# Fitting a nanobody to an archaeal transcription elongation factor

How does a binder cover exposed nonpolar side chains without stranding the charges around them? That is the problem at this site on a transcription elongation factor from a Candidatus Bathyarchaeota archaeon. Its strands display isoleucine and tryptophan among acidic and basic residues, and the neighboring loops offer backbone groups that need partners if they are shut away from water.

The target sequence, possibly one domain of the protein: MGGRKRRRKIIKRLPKRIPSVFTCPNCDSKSVTVEIDRKQEKAIVKCGNCGIWAEVPSPPIYEEVHAFNKFVDLYYANKVVAPKA

The starting nanobody: QVQLQESGGGLVQPGGSLRLSCAASGDISSFYAMGWYRQSPGKQRELVATIFRSGDRNHVYSVKGRFTISRENAKNAWYLQMNSLKPEDTGVYYCHAAYSYEDQSWGQGTQVTVSS

In silico complex, binder last:
Amino acid sequence: MGGRKRRRKIIKRLPKRIPSVFTCPNCDSKSVTVEIDRKQEKAIVKCGNCGIWAEVPSPPIYEEVHAFNKFVDLYYANKVVAPKA
Amino acid sequence: QVQLQESGGGLVQPGGSLRLSCAASGDISSFYAMGWYRQSPGKQRELVATIFRSGDRNHVYSVKGRFTISRENAKNAWYLQMNSLKPEDTGVYYCHAAYSYEDQSWGQGTQVTVSS
């Protein structure tokens, strides 16, 4: 059976994902990334430029942008691990 | 309650190398981040490098390409390899570990002096 029907089950992930990168509230560099641990329902949000980071809650329905927004809240509350101490 | 102890500091000439070690009194595999800070006279303690539980590493711009953080979970230790040292790297180096902002541990510091 050649060529008459499309095969739709072959590729589960077609396009390469582009990692989400966010602007750091501390240094203004576009260097903040989010690592989600689905098992623990937590995420680490960290800036690759200035090094601030925090752990935030990450329920299963939340995406990287939700973790980033919580991280920004923590930053303005002075509750992130800071590059100067 | 986890206690951290630095070692490996000393006096070295510009261009030289040192390897700092941090020994922890307990299991480090659960820390979210482990790192190194340094303090120059008259300044606040500042971040040098971090290694996250995932294995991701971050080095501040001024040390990129010269310093490398690494860890050995089985030995409850992490390290800072410092190459191509400059006089501006002089300071007290502290190891640091954290589960969160509220749950951080600091070592007592080891002196690094880069001087001709």

Every structure here is a model, and every verdict on binding is computed from it rather than measured. Numbering runs sequentially along each chain, not by an antibody scheme. All mutations are in the nanobody, and each trial is compared with the reference, the leading design at that point.

## M34N

What happens when methionine in the binder's CDR1 loop becomes the smaller, polar asparagine? M34N is predicted to bind far more tightly and becomes the reference. The starting design cannot be placed reliably on the target, whereas this one can. Yet N34 makes no lasting contact, so contacts do not explain the gain. An indirect effect on the binder's loops is possible.

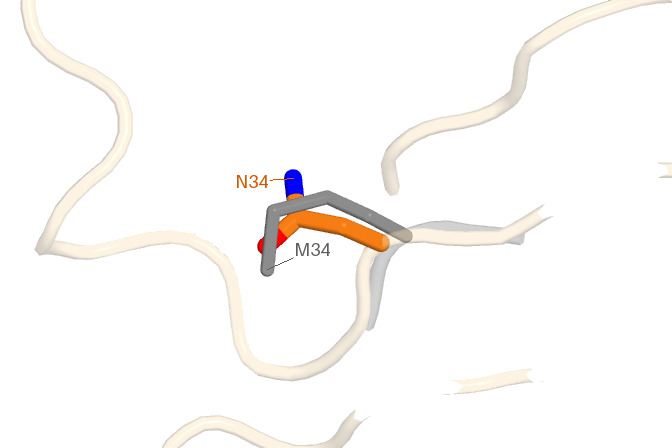
M34N has no target residue near enough to draw; close-ups show old side chains in gray, new ones in orange and target residues in blue. Here and below, any dashes link polar atoms that lie close in one sampled model; the text follows the consensus of the predictions, so the two can differ.

## A98W

How does tryptophan fare in place of alanine in CDR3? The calculation strongly disfavors A98W, and the reference stays. A98 rests its methyl group against the target's W53, while the variant has no dependable binding mode. A double ring may simply be too large for that space.

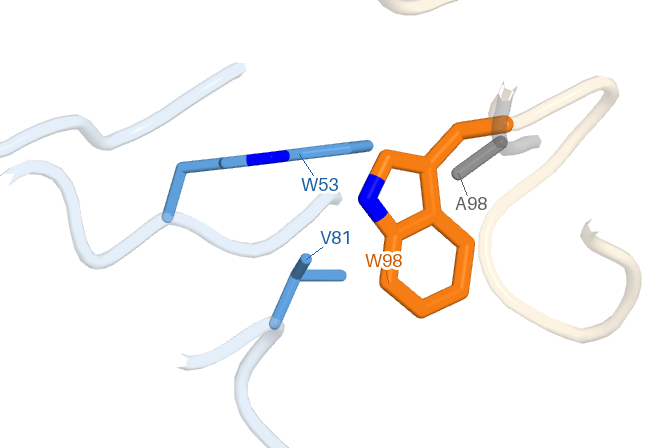
A98W laid onto the earlier design's pose, with target W53 and V81.

## F52Q and N58I

What if CDR2 receives both F52Q and N58I? The pair is predicted to bind much more weakly and is dropped. F52 lies against the target's I44, K46 and W53, and N58 grazes its loop from C47 to G51. With the mutations, the placement becomes uncertain. Glutamine gives up a nonpolar ring and isoleucine gives up a polar amide, and either could be responsible.

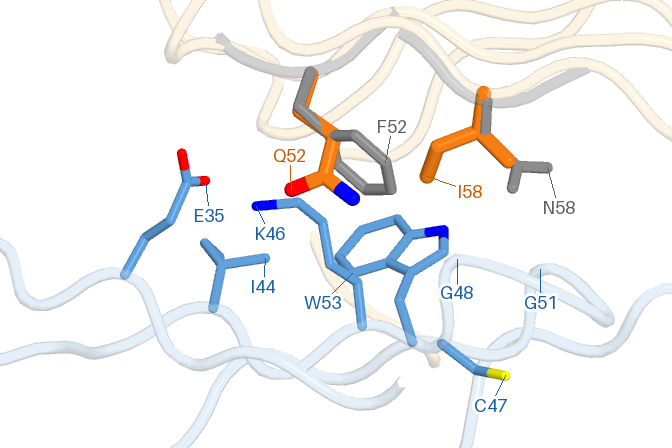
F52Q and N58I laid onto the earlier pose, with target residues including I44, K46, G48 and W53.

## F52T and Y101F

What comes of combining F52T in CDR2 with Y101F in CDR3? This variant is heavily disfavored by the calculation and is not kept. In the reference, Y101 hydrogen-bonds to the backbone of the target's N78 and leans on K79 and V80. The variant finds no reliable fit. Phenylalanine lacks tyrosine's hydroxyl, but threonine also offers target I44 and W53 less surface than F52, so the cause is unresolved.

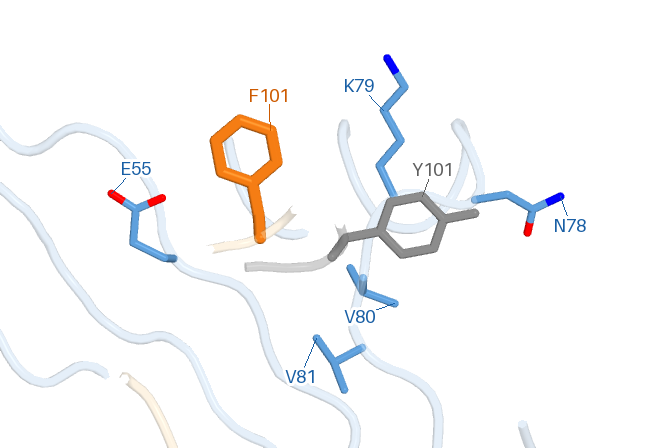
Y101F laid onto the earlier pose, with target E55, N78, K79, V80 and V81.

## Y101I

How does isoleucine do at binder position 101, with nothing else changed? Y101I is predicted to bind far more weakly, leaving the reference in place. The model no longer settles on an arrangement. Isoleucine has neither a hydroxyl for the target's N78 backbone nor a flat ring for K79 and V80, which suggests that nonpolar character alone is insufficient here.

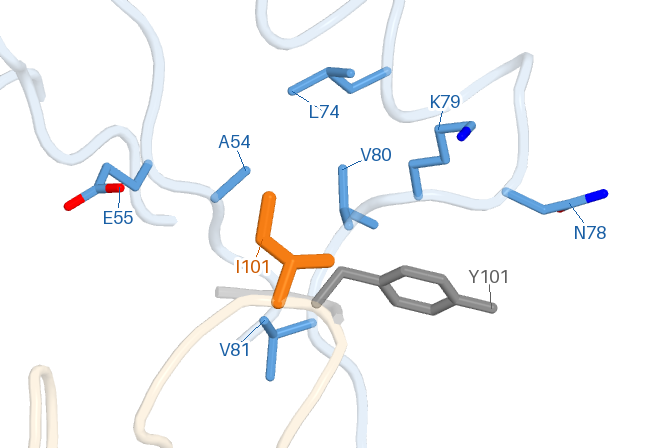
Y101I, with target residues including N78, K79, V80 and V81.

## Y32R

What does arginine do in place of the CDR1 tyrosine? Y32R is strongly disfavored by the calculation and is set aside. Y32 covers the target's I44, W53 and E55, and the variant cannot be positioned with confidence. Although arginine could in principle pair with E55, its charge probably suits the nonpolar part of this patch poorly.

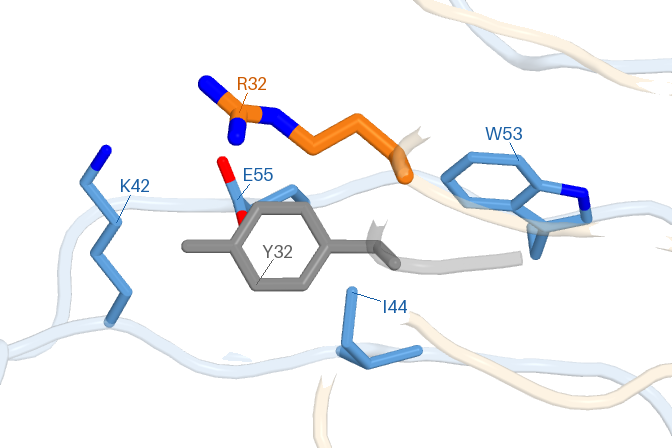
Y32R, with target K42, I44, W53 and E55.

## S54G and Y101L

What follows from S54G in CDR2 together with Y101L? Predicted binding is much weaker, so neither is retained. S54 hydrogen-bonds to the target's E35, and Y101 to the backbone of its N78. Both hydroxyls disappear, and the variant has no trustworthy placement. The trial cannot apportion the loss between them.

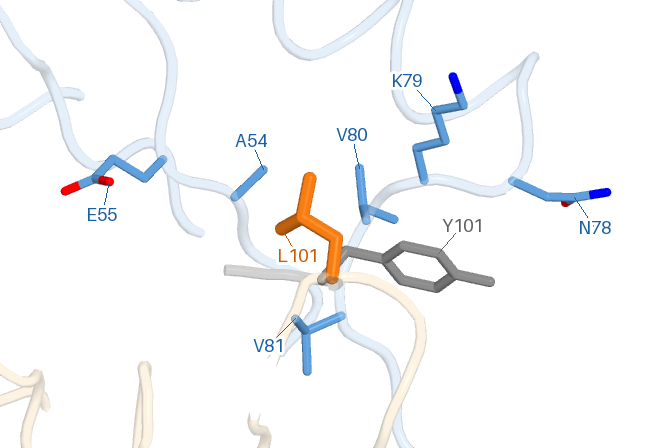
Y101L, with target residues including N78, K79, V80 and V81.

## A98L

How is leucine received at binder position 98? The calculation disfavors A98L by a wide margin, and the reference holds. Alanine's snug contact with target W53 gives way to an uncertain complex. Leucine is nonpolar and smaller than tryptophan, so the result suggests very little spare room.

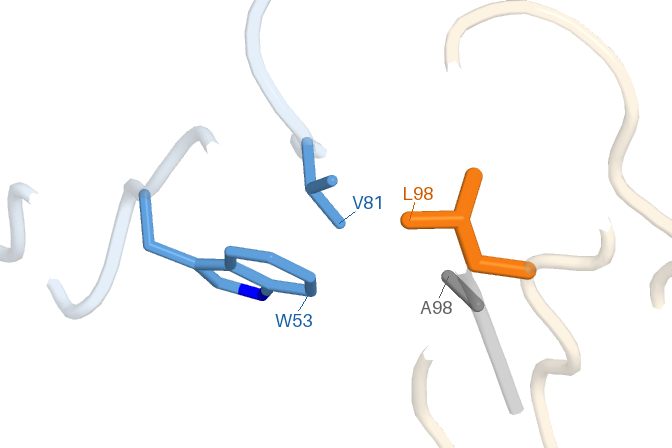
A98L, with target W53 and V81.

## Y32I

What if the binder's Y32 becomes isoleucine? Y32I is predicted to bind about as tightly as the reference, which it does not replace. I32 touches the same target residues, I44, W53 and E55, so nonpolar surface appears to matter more here than an aromatic ring.

Elsewhere, binder A98 and Y101 gain contact with target V81, while the framework residues Y37, R45 and L47 lose their backbone partners at target A82, A85 and P83, respectively. These changes may offset each other.

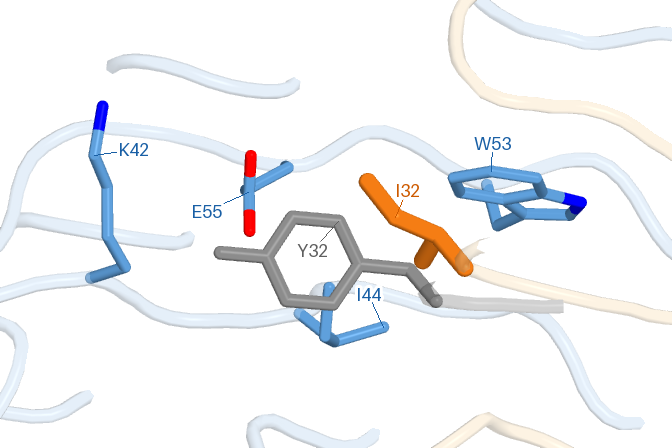
Y32I, with target K42, I44, W53 and E55.

## A33Y

What is the effect of tyrosine in place of the neighboring CDR1 alanine? A33Y is predicted to bind far more weakly and is discarded. Like A98, A33 sits against the target's W53, and enlarging it leaves the binding mode undetermined. Crowding around that tryptophan is a likely explanation.

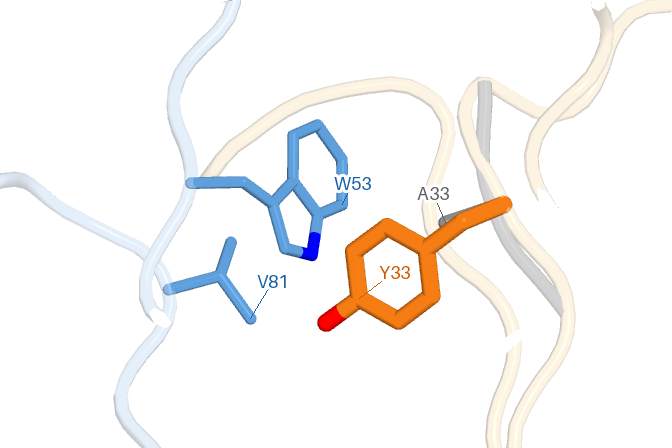
A33Y laid onto the earlier pose, with target W53 and V81.

## A98P

How does proline fare at binder position 98? A98P is sharply disfavored by the calculation, so alanine stays. The contact with target W53 can no longer be assigned, because the whole placement is doubtful. Proline is compact, but it is still larger than alanine, restricts the backbone and removes an amide hydrogen. This position may need both a small side chain and an ordinary backbone.

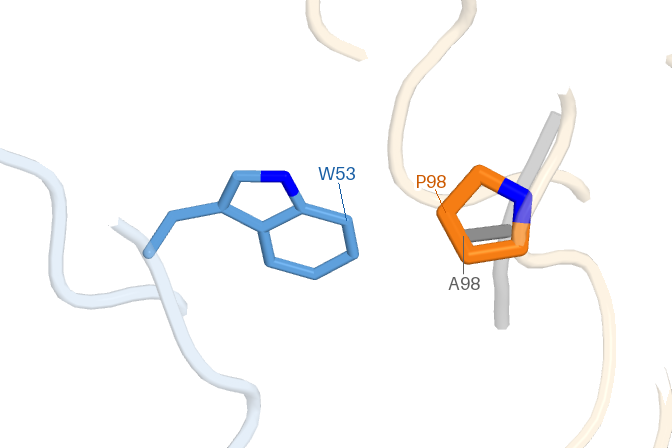
A98P laid onto the earlier pose, with target W53.

## N58H

What happens when the CDR2 asparagine becomes histidine? N58H is predicted to bind more tightly and becomes the reference, alongside M34N. N58 only brushes the target's C47, G48, N49 and G51. H58 hydrogen-bonds to the G48 backbone and settles against N49, C50 and G51. A polar ring plausibly suits this glycine-containing turn, where the backbone is easy to reach.

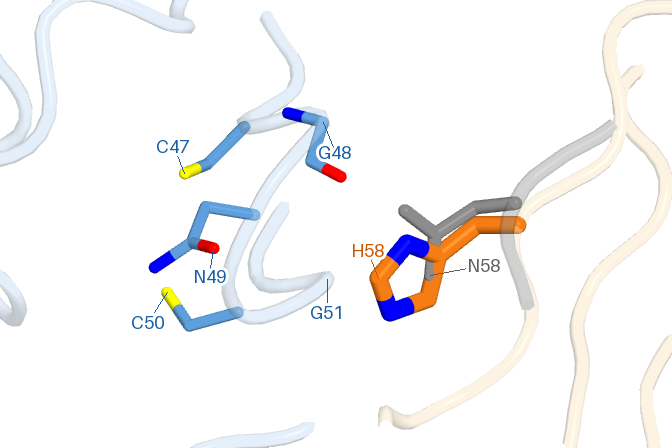
N58H, with target C47, G48, N49, C50 and G51.

## F52M and S54G

What results from pairing F52M with S54G in CDR2? The calculation strongly disfavors the combination, and it is not adopted. No dependable complex emerges. Methionine is nonpolar but lacks the ring that meets target I44, K46 and W53, while glycine has no side chain to offer E35. Either change could account for the result.

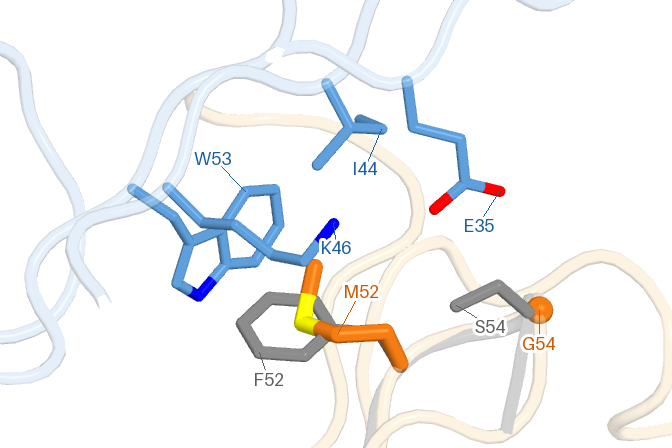
F52M and S54G laid onto the earlier pose, with target E35, I44, K46 and W53.

## S54V and Y101H

How does the binder respond to S54V with Y101H? It is predicted to bind much more weakly, and the reference is unchanged. Its position on the target becomes unclear. Valine's side chain cannot hydrogen-bond to target E35 as serine's can, and histidine may be too short to reach the N78 backbone. Their effects cannot be separated.

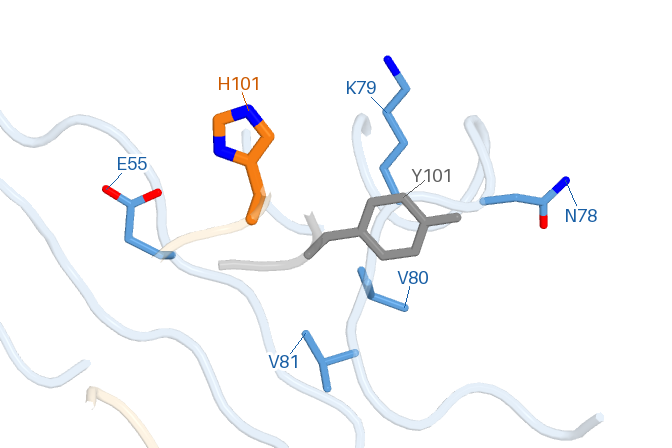
Y101H laid onto the earlier pose, with target E55, N78, K79, V80 and V81.

## S54K and H58S

What do S54K and H58S do together in CDR2? The pair is heavily disfavored by the calculation and is left behind. The reference's hydrogen bonds to target E35 and G48 give way to an unreliable model. Lysine complements E35 in charge but may be too long, and serine may fall short of the G48 turn. Neither is tested alone.

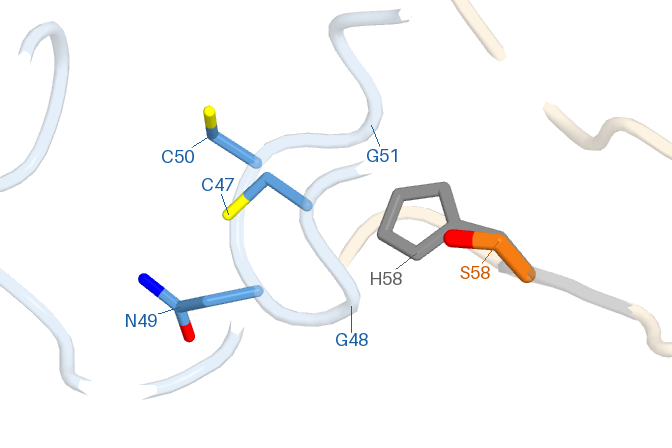
H58S laid onto the earlier pose, with target C47, G48, N49, C50 and G51.

## S29D and Y99S

What about S29D in CDR1 with Y99S in CDR3? This variant is predicted to bind more tightly, and both mutations enter the reference. Position 29 has no persistent target contact before or after, and position 99 only skims target W53 and E55 either way.

The gains appear elsewhere: binder Y32 now touches target D37, and S54 adds a backbone hydrogen bond and closer contact with target E35. The loops may have shifted slightly, but neither mutation can be credited individually.

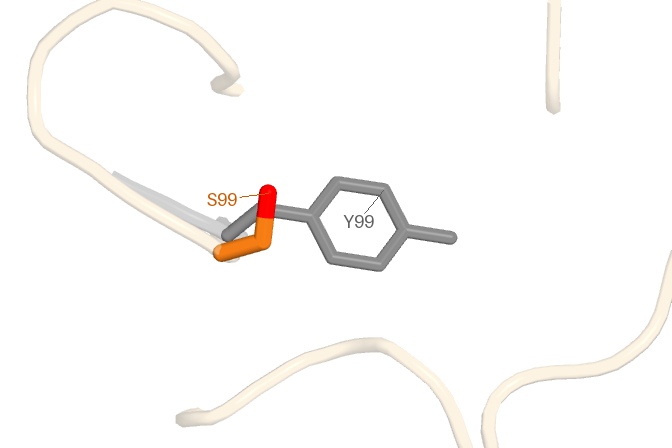
Y99S, with no target residue close enough to draw.

## The resulting design

The best design overall carries S29D, M34N, N58H and Y99S. It is predicted to bind far more tightly than the start, with a confidently modeled interface.

Its sequence: QVQLQESGGGLVQPGGSLRLSCAASGDIDSFYANGWYRQSPGKQRELVATIFRSGDRHHVYSVKGRFTISRENAKNAWYLQMNSLKPEDTGVYYCHAASSYEDQSWGQGTQVTVSS

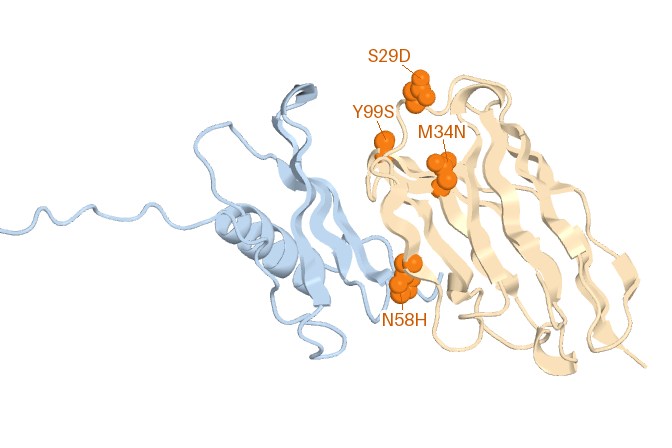
The whole final complex, with the target in pale blue, the binder in pale orange and side chains that differ from the start as orange spheres.

## What does this target want from a binder?

The predictions favor a close, largely nonpolar cover over target I44 and W53. Binder A33 and A98 supply small side chains against W53, while Y32 and F52 supply broader surfaces. Isoleucine can stand in at 32. Every variant replacing F52 is disfavored, though each also carries a second mutation.

Around that center, the models favor well-placed polar groups: binder H58 for the target's G48 backbone, Y101 for its N78 backbone and S54 for E35, although S54 is never changed alone. Binder R53 and D56 form salt bridges with target D37 and K46, with D56 also lying near the like-charged E35. Framework residues Y37, R45, L47 and W106 hold the target's tail between A82 and A85. These salt bridges and framework contacts are not probed by mutation.

Away from the main contacts, the calculation favors asparagine at binder position 34 and the D29 and S99 pair. It argues against added bulk at 33 or 98, proline at 98, arginine at 32, and trading Y101 for an aliphatic side chain.